User: An aspartate beside a patch of leucines marks this site on a response regulator receiver domain-containing protein from Cryptosporangium.

The target sequence is: MTDGGGATGRSRRVLIVEDQPDLAALFTLQLQALGWRVDQVGTEAEAIQIAATEPPDAIIIDTLIPAADGQPLIDRLRAELAGRPCRLIISTIYEPSDFAGVDVDAVLTLPHHRAALEYALLAS

The starting nanobody is: QVQLVESGGGLVQAGGSLRLSCAASGSIDDFLFMGWYRQAPGKQRELVAAIFMSDEIVYADSVKGRFTLSRDNAKNTVYLQMNSLKPEDTAVYYCNVFIRGSYWGQGTQVTVSS

A model of the two together, with the target as the first chain:
């Protein structure tokens, strides 16, 4: 089993922003298999609140589409995180280039492969 | 445009086995995953097992080592082999295909008696 813990050896926490509960359940199992503790919210507004009150080590956002400007959400999340280390990752059925103007740490195309997911969560 | 036909449910004693199958027809070339969810009375639907387009398979912790998901690529069919069945496995089992949203079968009842 691949160890997903940081320098302290503790499980890292990831927040999934996913409005489809059955898909969230699937992603949760993938992330838990990588050693992450997983929380899920269904809306961007809930994600912003969590970033402010219980900041995770990573946020995976599966609610953005290319037609909508995603940068305001990213700016708001970074503001609420207040400089705390947190990887912001877009998960999408679209091409990574469709999000080139959005300042995130990674863009993952579905379906998530274990290696790609692990790389996105841990690369710095 | 996607039709799912489930079969293989039934009544079985604890410790027994069942094999569920789900044949998918229609336009599934772009599926992200296929698999099985289950819902016991009064409970929320939960993931049992799923296979991704990449052939990666995930299982709920409660079924690991007892259930095996497999796929027949030629027939667009997934199978769930359920061994060492327990009363808590009693549920309606639903086949699921995810493309740009979920498609669901009608469900097949699995009942495990003590």
């Amino acid at each position: 089993m691949t160890d997903g813990g940081g320098a302290t050896g503790r499980s890292r926490r990831v927040l999934i922003v996913e409005d489809q509960p059955d898909l969230a359940a699937l992603f949760t199992l993938q992330l838990q298999a990588l050693g992450w503790r997983v929380d899920q919210v269904g809306t961007e507004a809930e994600a912003i609140q969590i970033a402010a009150t219980e900041p995770p080590d990573a946020i995976i956002i599966d609610t953005l589409i290319p037609a909508a400007d995603g940068q305001p959400l990213i700016d708001r999340l970074r503001a609420e995180l207040a400089g705390r280390p947190c990887r912001l990752i877009i998960s999408t059925i679209y091409e990574p280039s469709d999000f080139a103007g959005v300042d995130v740490d990674a863009v993952l195309t579905l379906p998530h492969h274990r290696a790609a997911l692990e790389y996105a969560l841990l690369a710095s | 445009q996607v039709q799912l036909v489930e079969s293989g449910g039934g009544l079985v004693q604890a410790g027994g086995s069942l094999r569920l199958s789900c044949a998918a027809s229609g336009s599934i070339d772009d599926f992200l995953f296929m698999g099985w969810y289950r819902q016991a009375p009064g409970k929320q639907r939960e993931l049992v097992a799923a296979i991704f387009m990449s052939d990666e398979i995930v299982y709920a912790d409660s079924v690991k080592g007892r259930f095996t998901l497999s796929r027949d690529n030629a027939k667009n069919t997934v199978y769930l082999q359920m061994n060492s069945l327990k009363p808590e496995d009693t549920a309606v089992y639903y086949c699921n295909v995810f493309i740009r949203g979920s498609y669901w079968g009608q469900g097949t009842q699995v009942t495990v008696s003590s």

How do they meet?

Advisor: The structures and binding effects here are all computed estimates, untested by experiment. That aspartate, target D22, forms a salt bridge with the binder's framework R45 and lies against Y37 and W104, with Y37 also hydrogen-bonding to its backbone. Binder F33, L47, F52 and F98 cover the patch formed by target L23, L26 and L29. Binder L32 and R100 reach target loop residues L110 and I93, respectively.

User: Sort the binder mutant A50L with E56W into one of three bins: stronger binder, weaker binder, or no change.

Advisor: Weaker binder, by prediction. In CDR2, A50 grazes target L26, while E56 skirts target Q30 and H112 through R114. The mutant cannot be placed reliably. The added bulk may fit poorly, but neither mutation can be singled out.

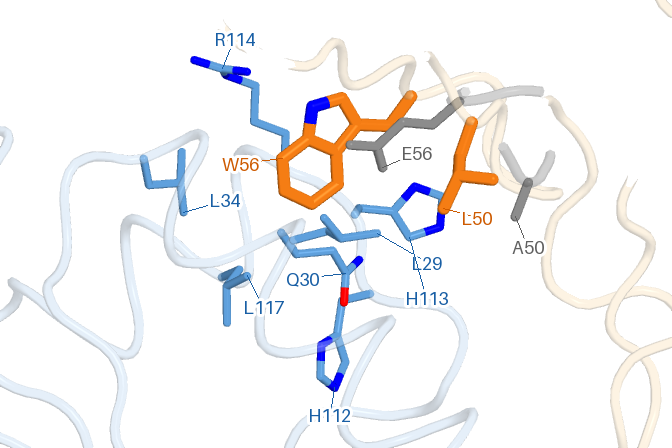
A50L and E56W, with old side chains gray and new ones orange, near target Q30, H112 and R114 in blue. In every panel, a dashed line is a polar contact in that particular model; a bond that most other predictions lack is treated as absent in the text.

User: How does E56H alone change affinity for the target?

Advisor: It is predicted to lower it. Histidine removes a negative charge near target R114, which may cost some attraction, though the modeled complex is too uncertain to show that.

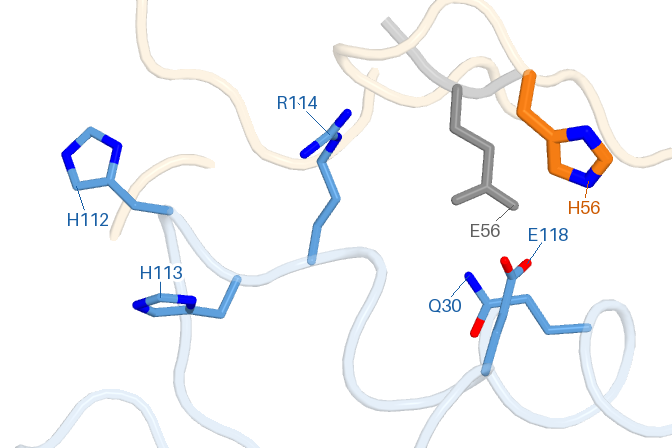
E56H near target H112, H113 and R114.

User: Tighter or looser binding after E56D with I99L?

Advisor: Neither, really, in the predictions. The shorter D56 keeps only a light touch on target R114, and CDR3 position 99 begins to brush target I93. Keeping the acid at 56 may be enough. The starting sequence remains the working design.

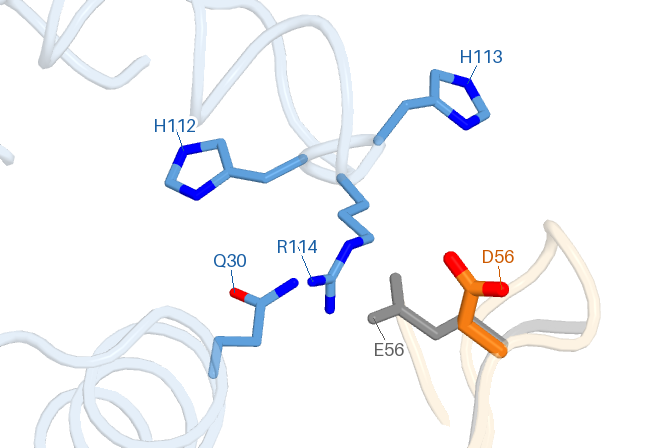
E56D near target Q30, H113 and R114.

User: Assume G101R is introduced. Is binding predicted to drop?

Advisor: Yes, it is predicted to drop. G101 in CDR3 has no lasting target contact, and the mutant has no dependable placement, so contacts don't explain this. The loop may need glycine's flexibility.

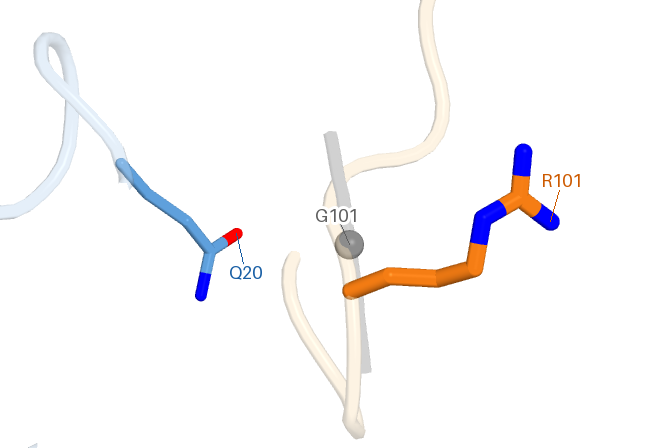
G101R near target Q20.

User: Could R100F weaken the interaction?

Advisor: Yes, it is expected to. R100 in CDR3 rests against target I93, while the phenylalanine's contacts are unresolved. A rigid ring may substitute poorly for arginine's long, flexible chain, even beside a hydrophobic partner.

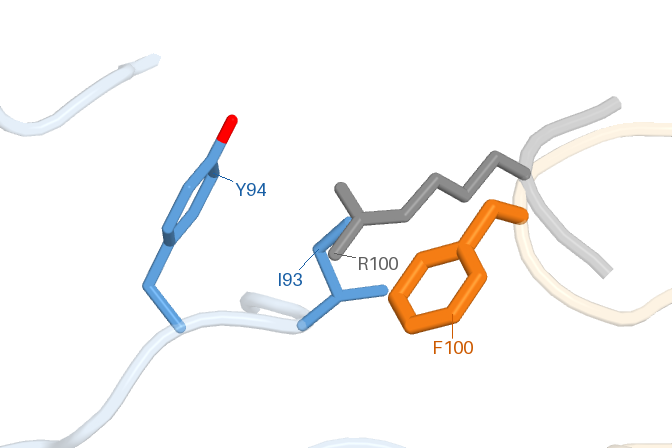
R100F near target I93 and Y94.

User: Which bin takes V58W: stronger, weaker, or no change?

Advisor: Much weaker, as modeled. V58 in CDR2 lightly touches target L26 and Q30, and no convincing complex emerges with tryptophan. Its double ring is probably too large to sit against this helix.

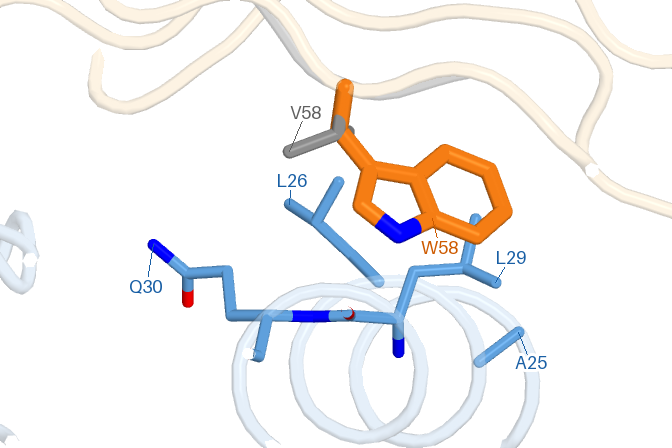
V58W laid onto the earlier design's pose, near target L26, L29 and Q30.

User: How does D29S with F52L change affinity?

Advisor: It raises predicted affinity greatly, and this becomes the working design. Binder position 29, in CDR1, makes no stable contact either way. In CDR2, F52 spans target L26, Q30 and P111, whereas L52 concentrates on L26. Binder V58 now packs against target L29, and binder S102 hydrogen-bonds to target D22. The smaller leucine may let the surfaces settle together, though this pair alone cannot assign credit.

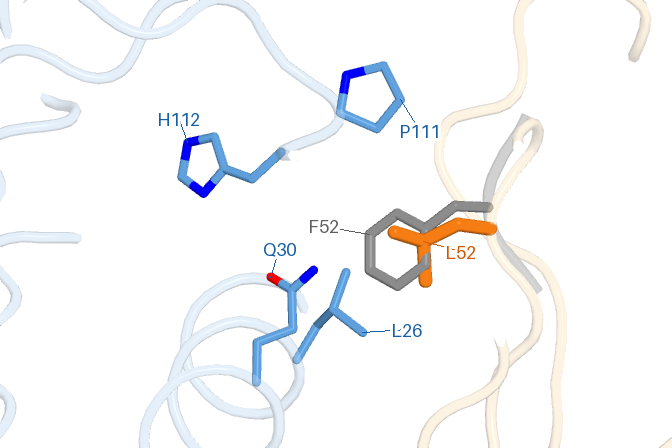
F52L near target L26, Q30 and P111.

User: Tighter or looser after L32K with F33S?

Advisor: Far looser, by prediction. In CDR1, L32 lies against target L110 and P111, and F33 covers target L23 and L26. The mutant finds no trustworthy fit, plausibly because a charge and a small polar group replace the hydrophobic cover on both patches.

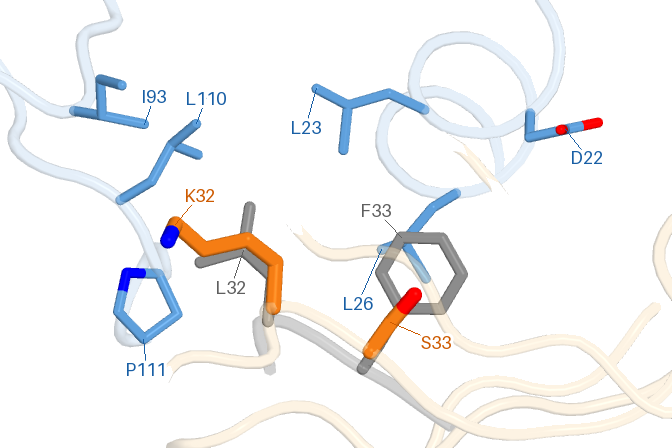
L32K and F33S near target L23, L26, L110 and P111.

User: Assume L52V and Y59S are introduced. Is binding predicted to drop?

Advisor: Yes, a drop is predicted. In CDR2, V52 only skims the target L26 that leucine presses against, while position 59 grazes target L29 either way. Binder M53 gains packing with target P111, but binder F98 loses target Q20, and the S102 bond to target D22 disappears. Valine may be too short, although Y59S could contribute.

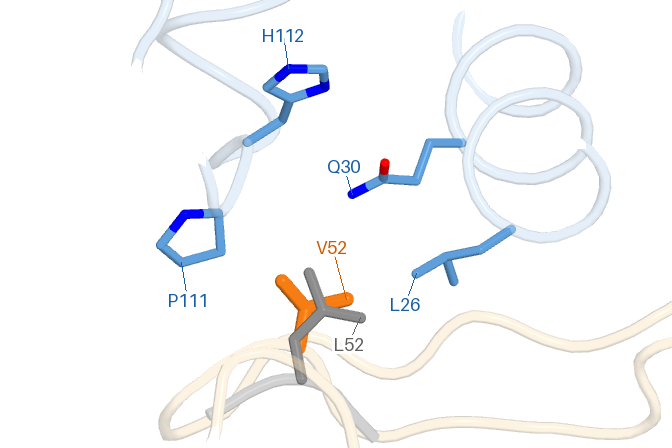
L52V near target L26, Q30 and P111.

User: Could A50W with S54Y weaken the interaction?

Advisor: Yes, it is expected to weaken it severely. These small CDR2 residues sit just within reach of target L26 and H113, respectively. Large aromatics may crowd the interface, but the mutant's arrangement is too uncertain to say where.

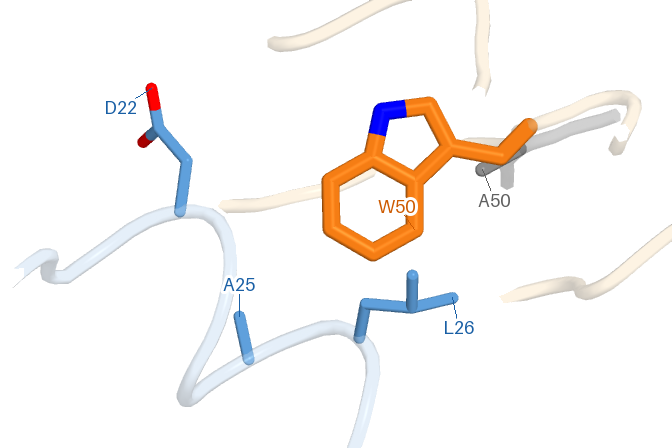
A50W near target D22, A25 and L26.

User: Sort F33I with R100W: stronger, weaker, or no change?

Advisor: Much weaker in the predictions, with no reliable bound structure. In the working design, binder F33 covers target L23 and L26, and the backbone of binder R100 hydrogen-bonds to target Q20. Isoleucine may lack the ring's breadth, and another aromatic at 100 may repeat the trouble with R100F.

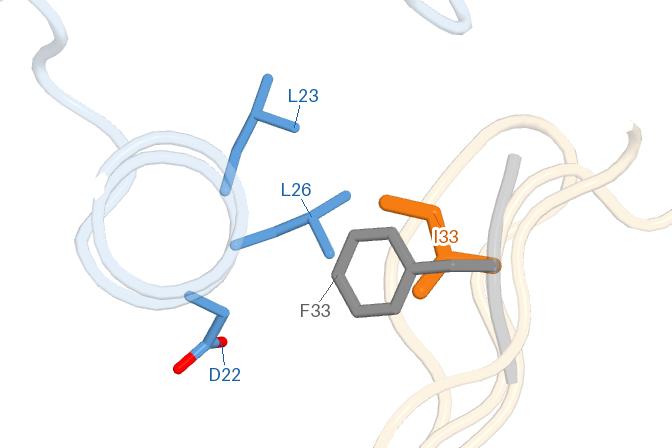
F33I laid onto the earlier design's pose, near target D22, L23 and L26.

User: How does S54D with F98Y change affinity?

Advisor: Predicted affinity stays about the same, so neither is kept. Binder D54 gains packing and a hydrogen bond with target H113. In CDR3, Y98 keeps target L23 and exchanges packing against Q20 for a hydrogen bond. Binder M53 and R100 also gain packing, but L52 loses its hold on target L26, and S102 its bond to target D22. Gains and losses may cancel.

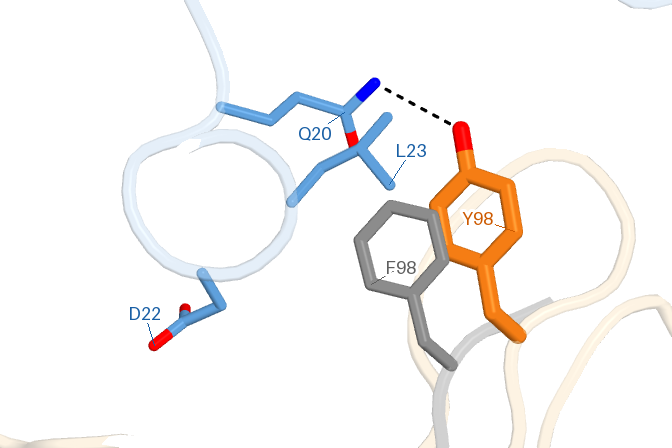
F98Y near target Q20, D22 and L23.

User: Tighter or looser after A50V?

Advisor: Tighter, as computed, and it joins the working design. Like alanine, valine only brushes target L26, while binder R100 gains packing against target I93. The contacts explain little. Valine may fill a small space that leucine and tryptophan overfill, though both of those come paired with other mutations.

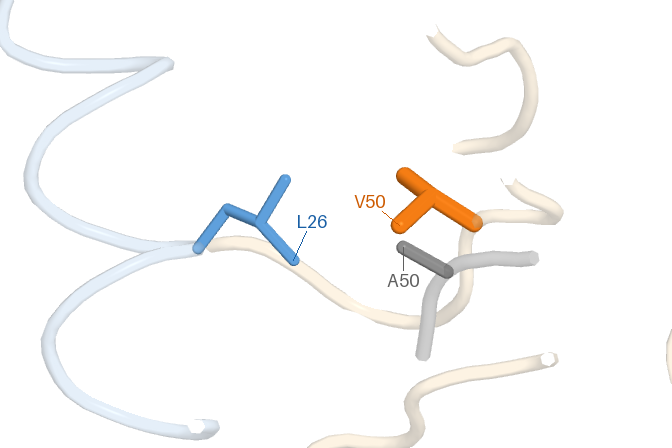
A50V near target L26.

User: Assume M53R and S54N are introduced. Is binding predicted to drop?

Advisor: No, it's predicted to rise, and both are carried forward. In CDR2, R53 retains only a trace of methionine's packing against target P111. Position 54, lacking a steady partner as serine in the working design, now rests against target H113 and hydrogen-bonds to it. Asparagine's amide plausibly suits that histidine, but neither mutation is isolated.

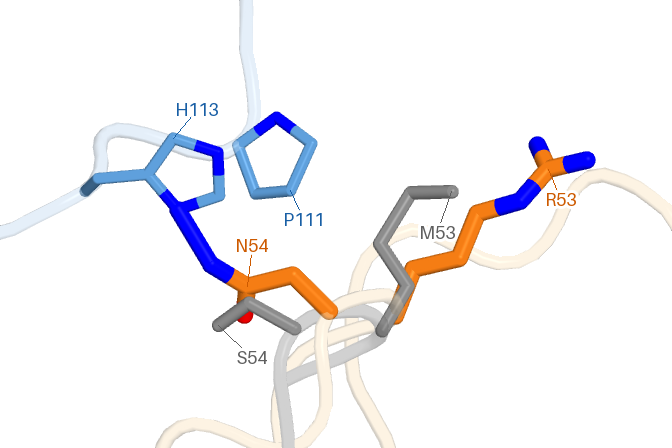
M53R and S54N near target P111 and H113.

User: Could V58A weaken the interaction?

Advisor: Yes, weakening is predicted. Binder V58 nestles against target L26 and L29, whereas alanine hardly reaches L26. Trimming the side chain probably leaves those leucines less covered.

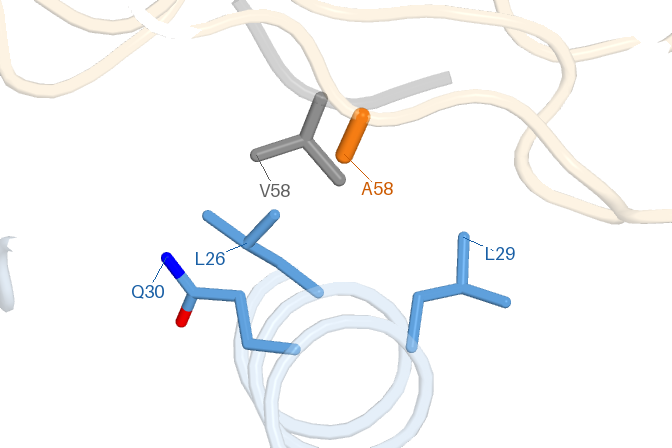
V58A near target L26, L29 and Q30.

User: Which bin takes the binder reversion S29D: stronger, weaker, or no change?

Advisor: No change is predicted, and S29 stays. Neither side chain holds a target contact. This suggests that F52L supplies the large gain of the D29S and F52L pair.

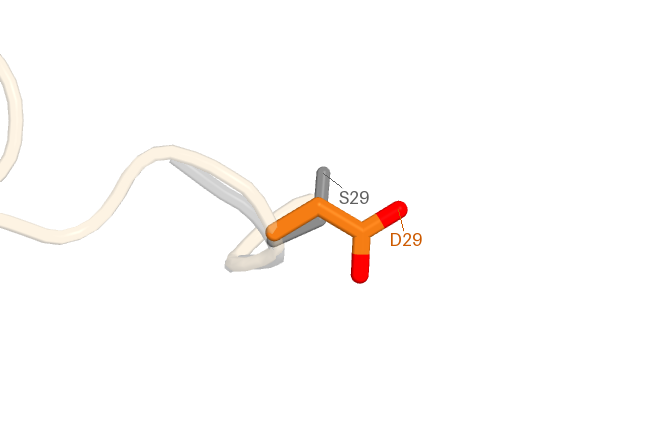
S29D, with no target residue close enough to be drawn.

User: How does V58Y with F98L change affinity?

Advisor: It lowers predicted affinity sharply. Binder Y58 keeps target L26 but trades L29 for Q30, and binder L98 keeps target L23 but loses Q20. New packing between binder E56 and target H113 apparently cannot compensate. Either substitution may spoil the match in shape.

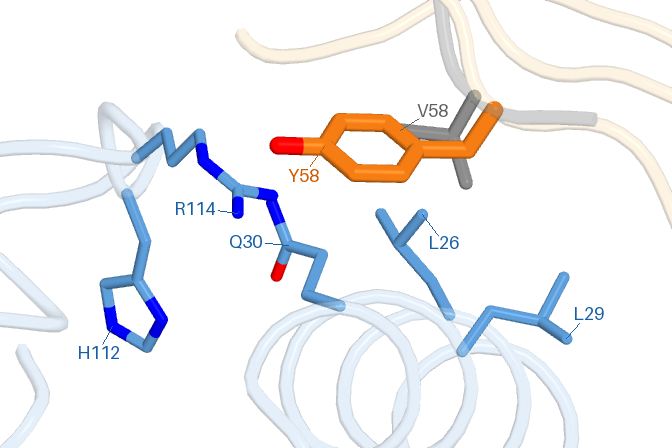
V58Y near target L26, L29 and Q30.

User: Tighter or looser after F98V with S102R?

Advisor: Much looser, by prediction. In CDR3, F98 lies against target Q20 and L23, and S102 hydrogen-bonds to target D22. The mutant's contacts cannot be trusted. Valine may fall short, and arginine may be too large despite a charge that complements D22.

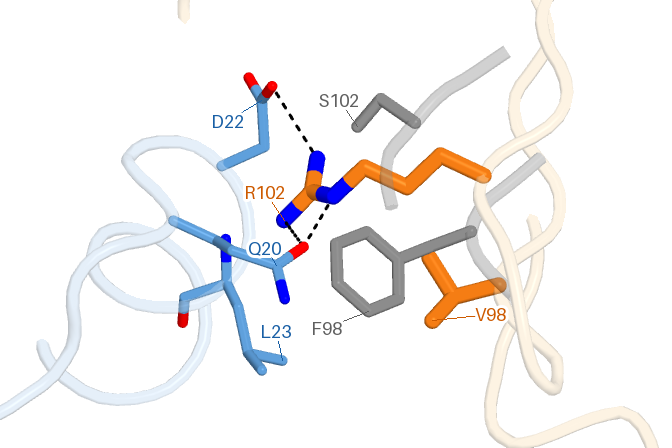
F98V and S102R near target Q20, D22 and L23.

User: Assume R100V is introduced. Is binding predicted to drop?

Advisor: Yes, it is predicted to drop. Valine only grazes target Q20 and I93, where arginine packs against I93, and the salt bridge between binder R45 and target D22 is lost. Together with R100F, this suggests that reach and flexibility matter more here than hydrophobicity.

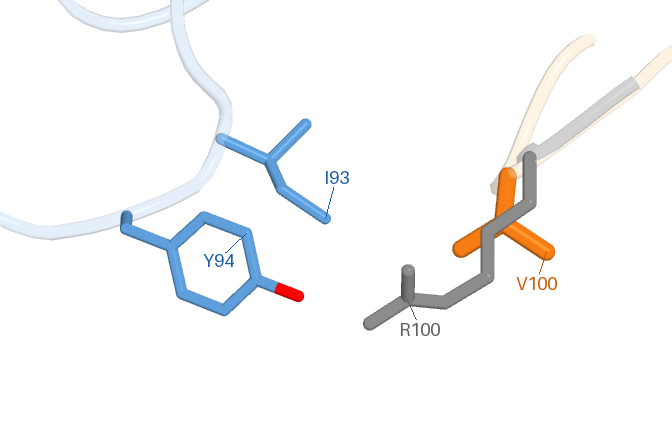
R100V near target I93 and Y94.

User: Which design comes out best overall?

Advisor: The one carrying D29S, A50V, F52L, M53R and S54N. It is predicted to bind far better than the start, and its interface is modeled with confidence.

Its sequence is: QVQLVESGGGLVQAGGSLRLSCAASGSISDFLFMGWYRQAPGKQRELVAVILRNDEIVYADSVKGRFTLSRDNAKNTVYLQMNSLKPEDTAVYYCNVFIRGSYWGQGTQVTVSS

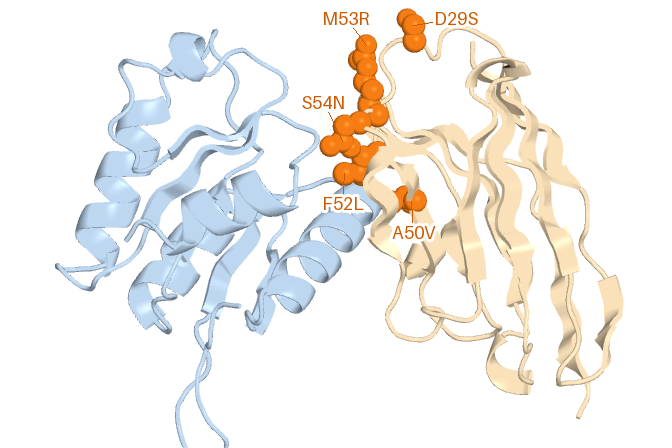
The whole final complex, with the target pale blue, the binder pale orange, and side chains that differ from the start as orange spheres.

User: What does this target want from a binder?

Advisor: The predictions favor closely fitted hydrophobic cover for target L23, L26 and L29, supplied by binder F33, L47, V58 and F98, with binder L32 and L52 against the target loop around P111. Size seems decisive, with valine preferred at 50 and 58, leucine at 52, and aromatic rings at 33 and 98.

Around that core, they favor polar partners: binder Y37, R45 and S102 for target D22, with W104 packing alongside, asparagine at 54 for target H113, and an acid at 56, where the final design's glutamate hydrogen-bonds to the backbone of target R114. CDR3 does best keeping R100 against target I93 and glycine at 101.

They disfavor large aromatics at 58, shrinking 58 to alanine, and hydrophobic replacements for R100. On the less direct evidence of paired mutations, they also disfavor bulk at 50, charged or polar residues at 32 and 33, smaller aliphatic side chains at 98, and arginine at 102.